Researcher: The target is the myosin-2 essential light chain from Endopterygota. The site spans several helices and loops, with both hydrophobic and acidic side chains.

The target sequence is: MARYFKEQDIDEFRECFYLFARSGQINNLDELTVIMRSLGLSPTIQELVSYLKQKNGKMSFADFLDIMHQHSKVESLPDEVIAAFKAADPQNKGTISARQLRNLLQNWGEGLSMREVDNIFREANVNNNSTVRYADFVKIACAPVPDYY

The starting design, a 78-residue minibinder, is: MDATDREIDRLAAAEDLTGLMRLQIRARRQTPRDDPAWRRYRYRILLALAELGPDDPDVVIFLGLRQLTLHYRLRAAQ

Predicted structure:
């Protein structure tokens, strides 16, 4: 389960987990909610209840990593990211300049590193001085996590 | 509790969404990434934004791009 995440990401999840799960385990719905929302996720109440029941009302850090992997497959990520781009596009052009896209990816929210953005741009065939149709970009950037590994 | 924590409390009580987002950006630049204080500021600000202004256009941008960041990092970990 933990092998689905890089050590850097596991460290971030661990820090958030123990910041709010002070007993060393998630013991209730409120703790799970705070931890997942603090990591920027938007689980529904039904999902949160289901996850907690799945782990018999208590979650170790390993249990939480399993839930994080499971949740990553069902979050409505494309819609929420599209909403973010639409909010940044008040004229409803459906596009964003590559310069503005890099600025948003690197500086808003948690921020991707310059190298991470370079990798996404390469995957999406985005040239640094071009105009980007963000619906197409989101399809590539939000590609589903594989079902195994 | 330090001056940044008090600023988070003040901005949240005032429902100053723009101030919270600006503070998050400033704190990220000025606080080492491995400093426990940065982790605390980050989580408190994100939680406040999600609770106070889920429909605000700038908050929608801010939170949506954070979700993309987490997804990309999860995908890259595969």
């Amino acid at each position: 389960m933990a092998r689905y995440f890089k050590e850097q990401d596991i460290d971030e999840f661990r820090e958030c987990f123990y910041l709010f799960a002070r007993s060393g385990q998630i013991n209730n719905l409120d703790e799970l909610t705070v931890i997942m929302r603090s990591l920027g996720l938007s689980p529904t109440i039904q999902e949160l209840v289901s996850y907690l029941k799945q782990k018999n009302g208590k979650m170790s850090f390993a249990d939480f990593l399993d839930i994080m992997h499971q949740h990553s497959k069902v979050e409505s990520l494309p819609d929420e990211v599209i909403a973010a781009f639409k909010a940044a596009d008040p004229q409803n052009k459906g596009t964003i300049s590559a310069r503005q896209l890099r600025n948003l990816l690197q500086n808003w929210g948690e921020g991707l590193s310059m190298r991470e953005v370079d990798n996404i741009f390469r995957e999406a065939n985005v040239n640094n001085n071009s105009t980007v149709r963000y619906a197409d970009f989101v399809k590539i950037a939000c590609a589903p996590v594989p079902d195994y590994y | 509790m330090d001056a940044t924590d008090r600023e988070i409390d003040r901005l949240a009580a005032a429902e100053d969404l723009t101030g919270l987002m600006r503070l998050q950006i400033r704190a990220r630049r000025q606080t080492p990434r491995d400093d426990p204080a940065w982790r605390r500021y980050r989580y408190r600000i994100l939680l406040a934004l999600a609770e106070l202004g889920p429909d605000d256009p700038d908050v929608v941008i801010f939170l949506g791009l954070r979700q993309l960041t987490l997804h990309y990092r999860l995908r890259a970990a595969q």

Modeller: All structures and effects here are computed predictions, not measurements.

Researcher: What does L47A/R66G, in binder helices 3 and 4, do?

Modeller: It is predicted to be beneficial and is carried forward. Position 47 makes little contact either way, while G66 gives up arginine's salt bridges to target E12 and E110. The binder shifts, and its R39 and R42 pair with target D30. Smaller side chains may allow a better seating, but neither substitution can be credited alone.

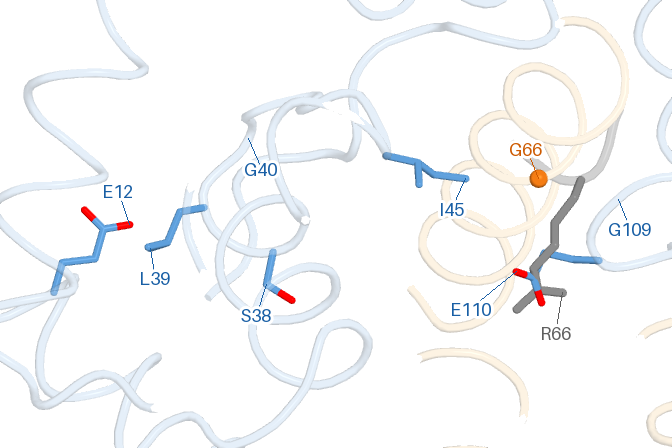
R66G near target E12 and E110, with the old side chain gray, the new one orange and target residues blue. Only one of the repeated predictions is pictured each time, with dashes for its possible hydrogen bonds; a bond that most other predictions lack is treated as absent in the text.

Researcher: And D58T, in helix 4?

Modeller: Predicted affinity is lower, so D58 stays. The aspartate rests against target W108, whereas threonine finds no lasting partner. That loss may outweigh the hydrogen bonds gained elsewhere.

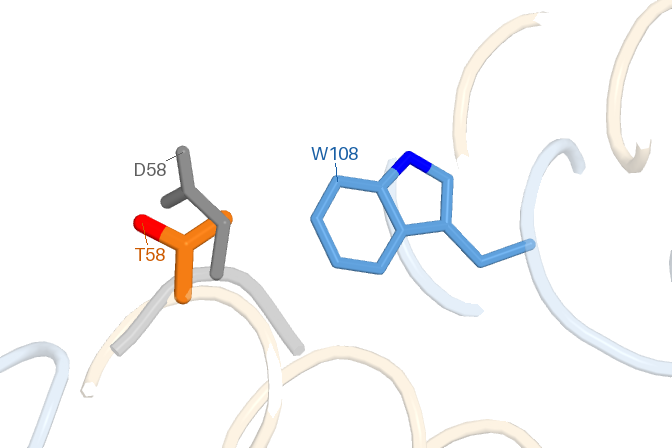
D58T beside target W108.

Researcher: What about L65I/H71A, further along that helix?

Modeller: This mutant is expected to enhance affinity and becomes the best design so far. Leucine touched target L104; isoleucine also reaches A84, F85 and W108. Alanine loses most of histidine's contacts, including hydrogen bonds to target R37 and the A143 backbone. Fuller hydrophobic packing at 65 may outweigh that, though the two effects aren't separated.

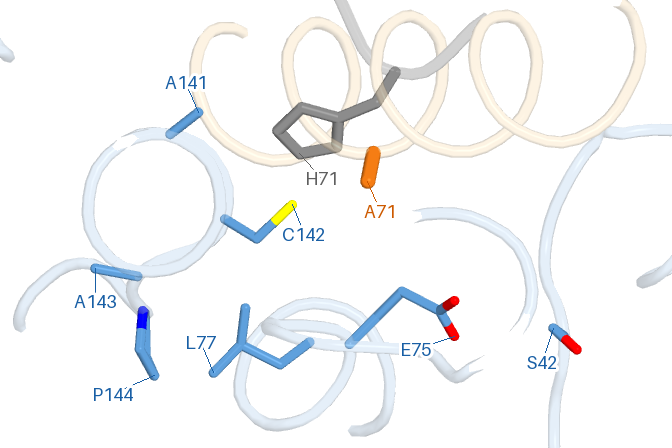
H71A with target L77, C142 and A143.

Researcher: How does I61L, also in helix 4, fare?

Modeller: It is predicted to improve binding and is kept. Both isomers touch target A88 and W108, but leucine trades A87 for F85. Branching farther from the backbone probably helps it meet that aromatic ring.

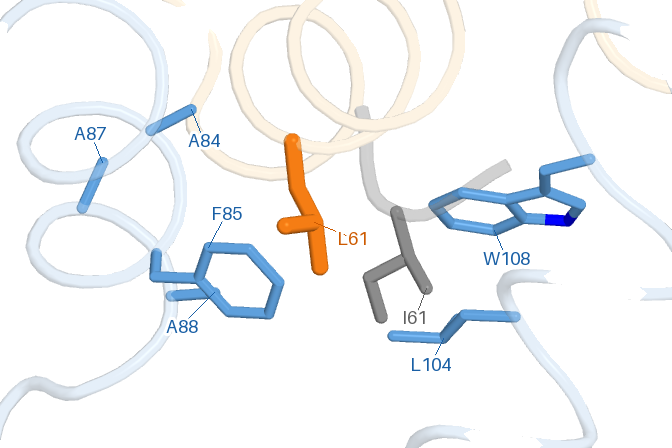
I61L among target F85, A87, A88 and W108.

Researcher: And R73V, toward the end of that helix?

Modeller: Predicted affinity is higher, so valine stays. Arginine formed salt bridges with target E110 and E116; valine simply lies against E110. However, binder R33 now pairs with E116 and binder W38 hydrogen-bonds to E110, suggesting that a shorter side chain lets others serve these acids.

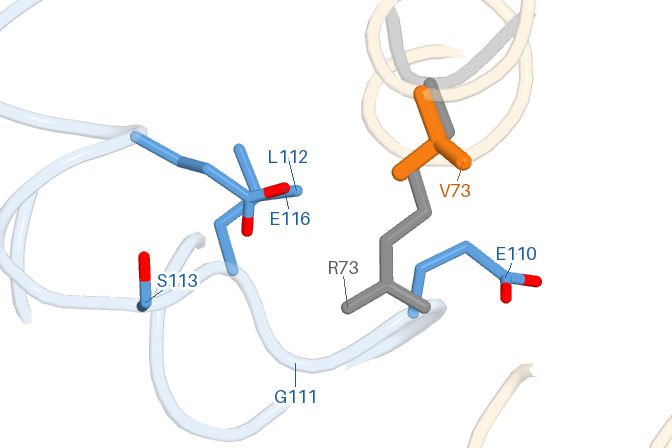
R73V near target E110 and E116.

Researcher: What about L74K, next door?

Modeller: It is predicted to be neutral and isn't adopted. Leucine's packing against target V34 and R37 gives way to a salt bridge with E12. The binder moves, and its R39 and R42 leave target D30 for E12, so gains and losses may cancel.

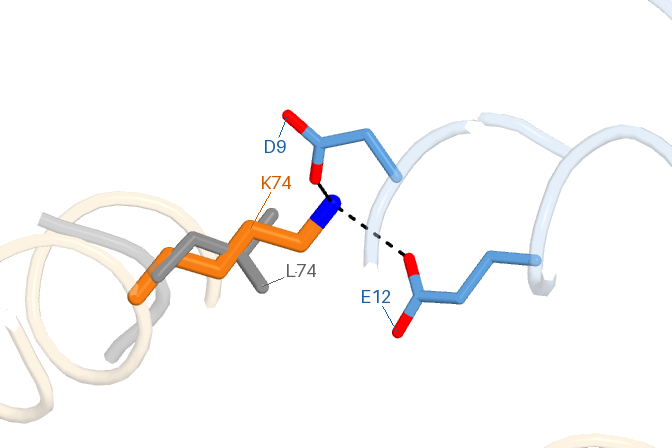
L74K near target D9 and E12, with the old binder laid onto the new pose.

Researcher: What happens with L46T/A71H, in helices 3 and 4?

Modeller: The pair is predicted to be beneficial, and both are retained. Threonine loses leucine's contact with target I45. The restored histidine, reaching farther than alanine, lies against target L77, C142 and V145 and hydrogen-bonds to the A143 backbone. That plausibly explains the gain, although T46 may contribute.

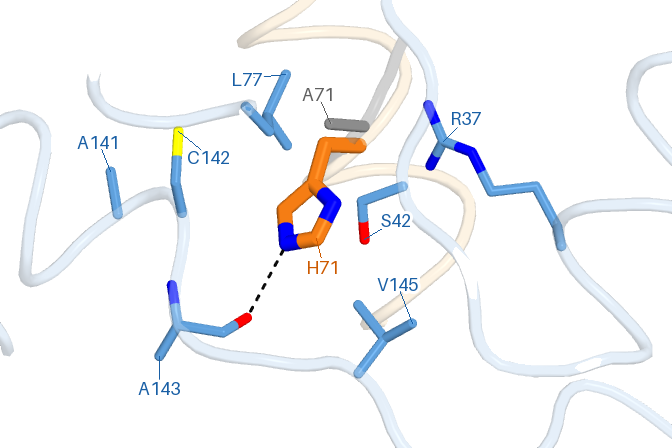
A71H with target L77, C142, A143 and V145.

Researcher: And an aromatic ring in helix 4, I65F?

Modeller: That is expected to reduce affinity, so I65 remains. Phenylalanine adds target A84, L101 and L105 but loses W108, and binder L61 comes away from target F85. The ring seems to gain its contacts at a neighbour's expense.

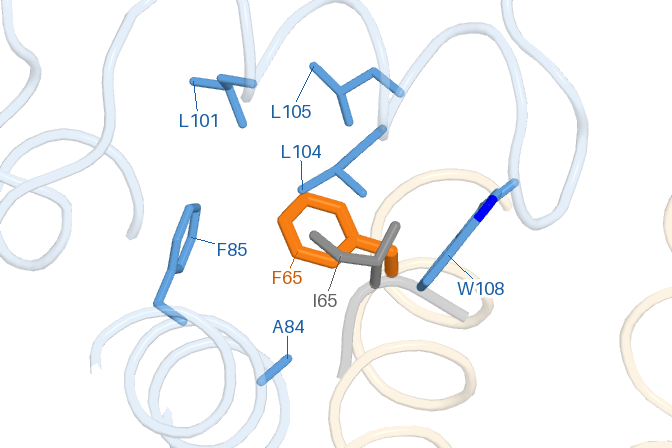
I65F among target F85, L101, L104, L105 and W108.

Researcher: What does reverting with L61I do?

Modeller: It is predicted to impair binding, and leucine stays. Isoleucine again touches target A87 instead of F85, and the binder shifts, its V60 losing target A84. This agrees with the earlier comparison of these isomers.

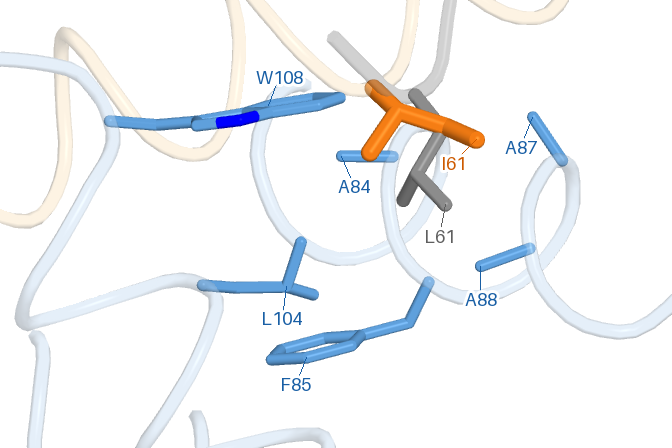
L61I beside target F85, A87, A88 and W108.

Researcher: And combined with a helix 3 substitution, as Y43F/L61I?

Modeller: Predicted affinity is lower than for the best design so far, so neither is kept. In a shifted pose, F43 meets target L29, D30 and I45, where tyrosine had no stable contact. But I61 again misses target F85, which may be the larger effect.

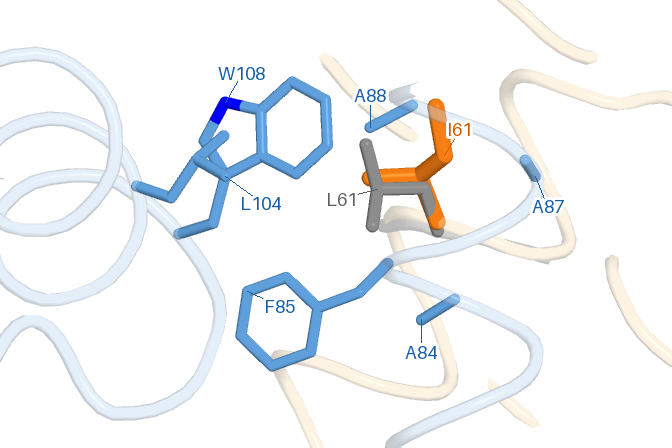
L61I with target A84, F85, A87 and W108.

Researcher: How about L63N/I65W, both in helix 4?

Modeller: This mutant is predicted to be strongly deleterious and is dropped. Position 63 goes from no regular contact to grazing target E80. Tryptophan keeps target L104 and W108 but swaps F85 for A88, and binder L61 also loses F85. Excess bulk would fit the I65F result, though asparagine, a poor helix former, may share the blame.

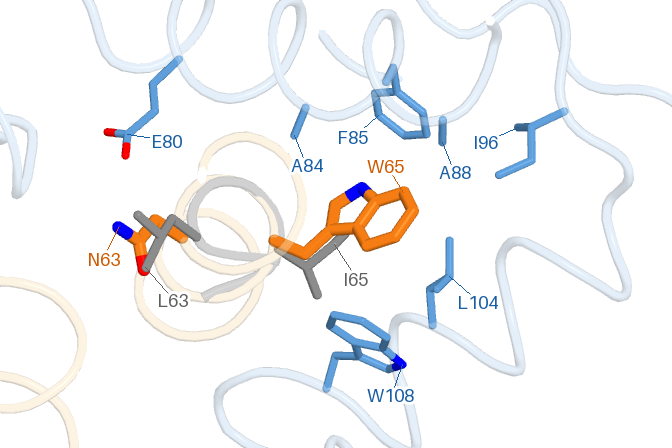
L63N/I65W with target E80, F85, A88, L104 and W108.

Researcher: What does T69K do, in the same helix?

Modeller: Predicted affinity is far lower, so T69 stays. Threonine fits against target L105, E110 and L112 and hydrogen-bonds to the E110 backbone. The mutant can't be placed reliably, so I can only infer that a long, charged side chain doesn't suit this snug, partly hydrophobic spot.

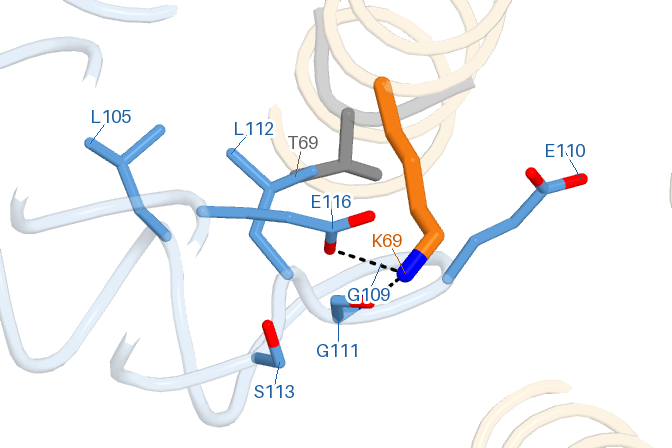
T69K near target L105, E110 and L112.

Researcher: And Q24M/Y43R, in helices 2 and 3?

Modeller: The pair is predicted to be neutral and isn't carried forward. Q24 only brushed target G109, and M24 has no persistent partner; nor does either residue at 43. Both positions appear peripheral in this pose.

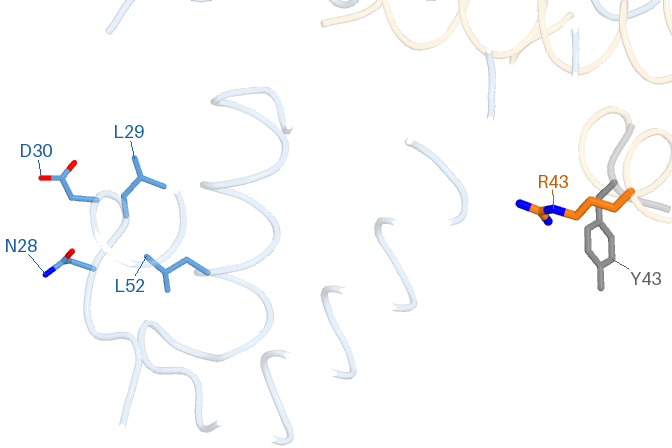
Y43R with target N28, L29, D30 and L52.

Researcher: What about R42H/P57I, in helices 3 and 4?

Modeller: It is expected to reduce affinity sharply and is set aside. R42 formed a salt bridge with target E110, while P57 scarcely reached target A87. Mostly uncharged histidine would replace that bridge poorly, but with two substitutions and no dependable pose, the cause is uncertain.

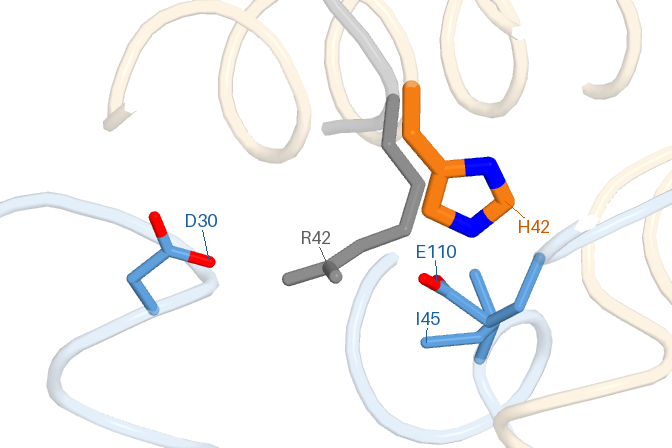
R42H near target D30, I45 and E110, with the mutant laid onto the earlier design's pose.

Researcher: How does L74K fare now that the binder carries T46 and H71?

Modeller: Here it is predicted to improve binding and is adopted. Leucine has no steady contact in this background, whereas lysine lies against target Q8 and forms salt bridges with D9 and E12. Binder R39 and Y43 also gain contacts with target E15. Unlike before, no leucine packing is sacrificed at 74, which may explain the different outcome.

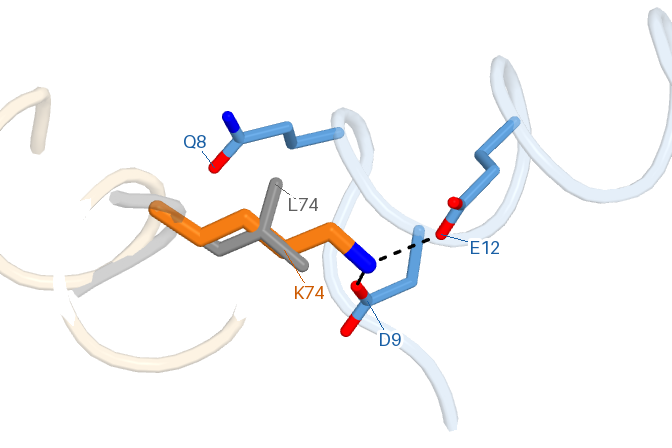
L74K near target Q8, D9 and E12, with the old binder laid onto the new pose.

Researcher: And Y43F/Q67R, in helices 3 and 4?

Modeller: Predicted affinity is about the same, so the best design so far stands. Phenylalanine keeps tyrosine's packing, including target C16, L19 and S38, but loses the hydrogen bond to E15. Arginine, like glutamine, touches target G40, and adds L77 and a salt bridge with E75. These changes may offset each other.

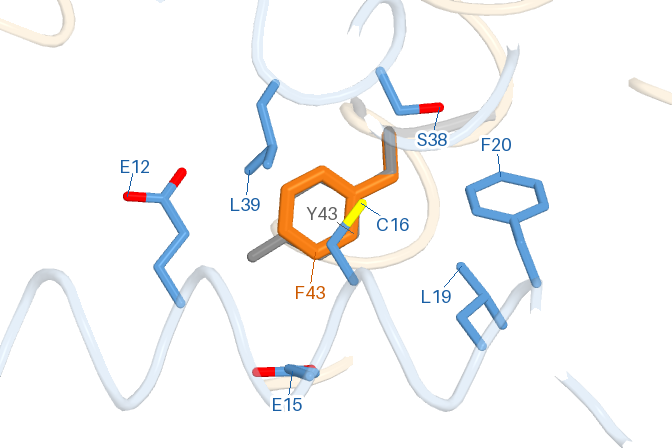
Y43F among target E15, C16, L19 and S38.

Researcher: Which design is best overall?

Modeller: The one carrying L46T/L47A/I61L/L65I/R66G/R73V/L74K. Its predicted affinity is far higher than the starting design's, and its interface is modelled with confidence.

Its sequence is: MDATDREIDRLAAAEDLTGLMRLQIRARRQTPRDDPAWRRYRYRITAALAELGPDDPDVVLFLGIGQLTLHYVKRAAQ

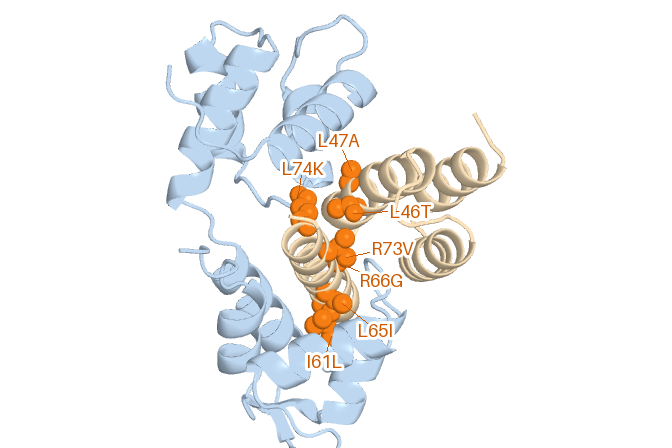
The whole final complex, with the target pale blue, the binder pale orange and side chains that differ from the start as orange spheres.

Researcher: So what does this target want from a binder?

Modeller: The predictions favor an interface carried by helix 4, with aliphatic side chains against target F85 and W108: leucine at 61 and, less directly established, isoleucine at 65. They also favor aspartate over threonine at 58, compact threonine at 69 and probably histidine at 71, beside target L77 and C142.

Around that core, positive charge suits particular places. Binder K74 pairs with target D9 and E12, though its benefit depends on the background, and binder R42 pairs with target E12 and E110. At 73, valine is preferred to arginine despite the nearby acids. Small residues at 46, 47 and 66 appear in the best design, but their separate effects are unknown.

The predictions argue against isoleucine at 61, aromatic bulk at 65, lysine at 69 and the R42H/P57I pair.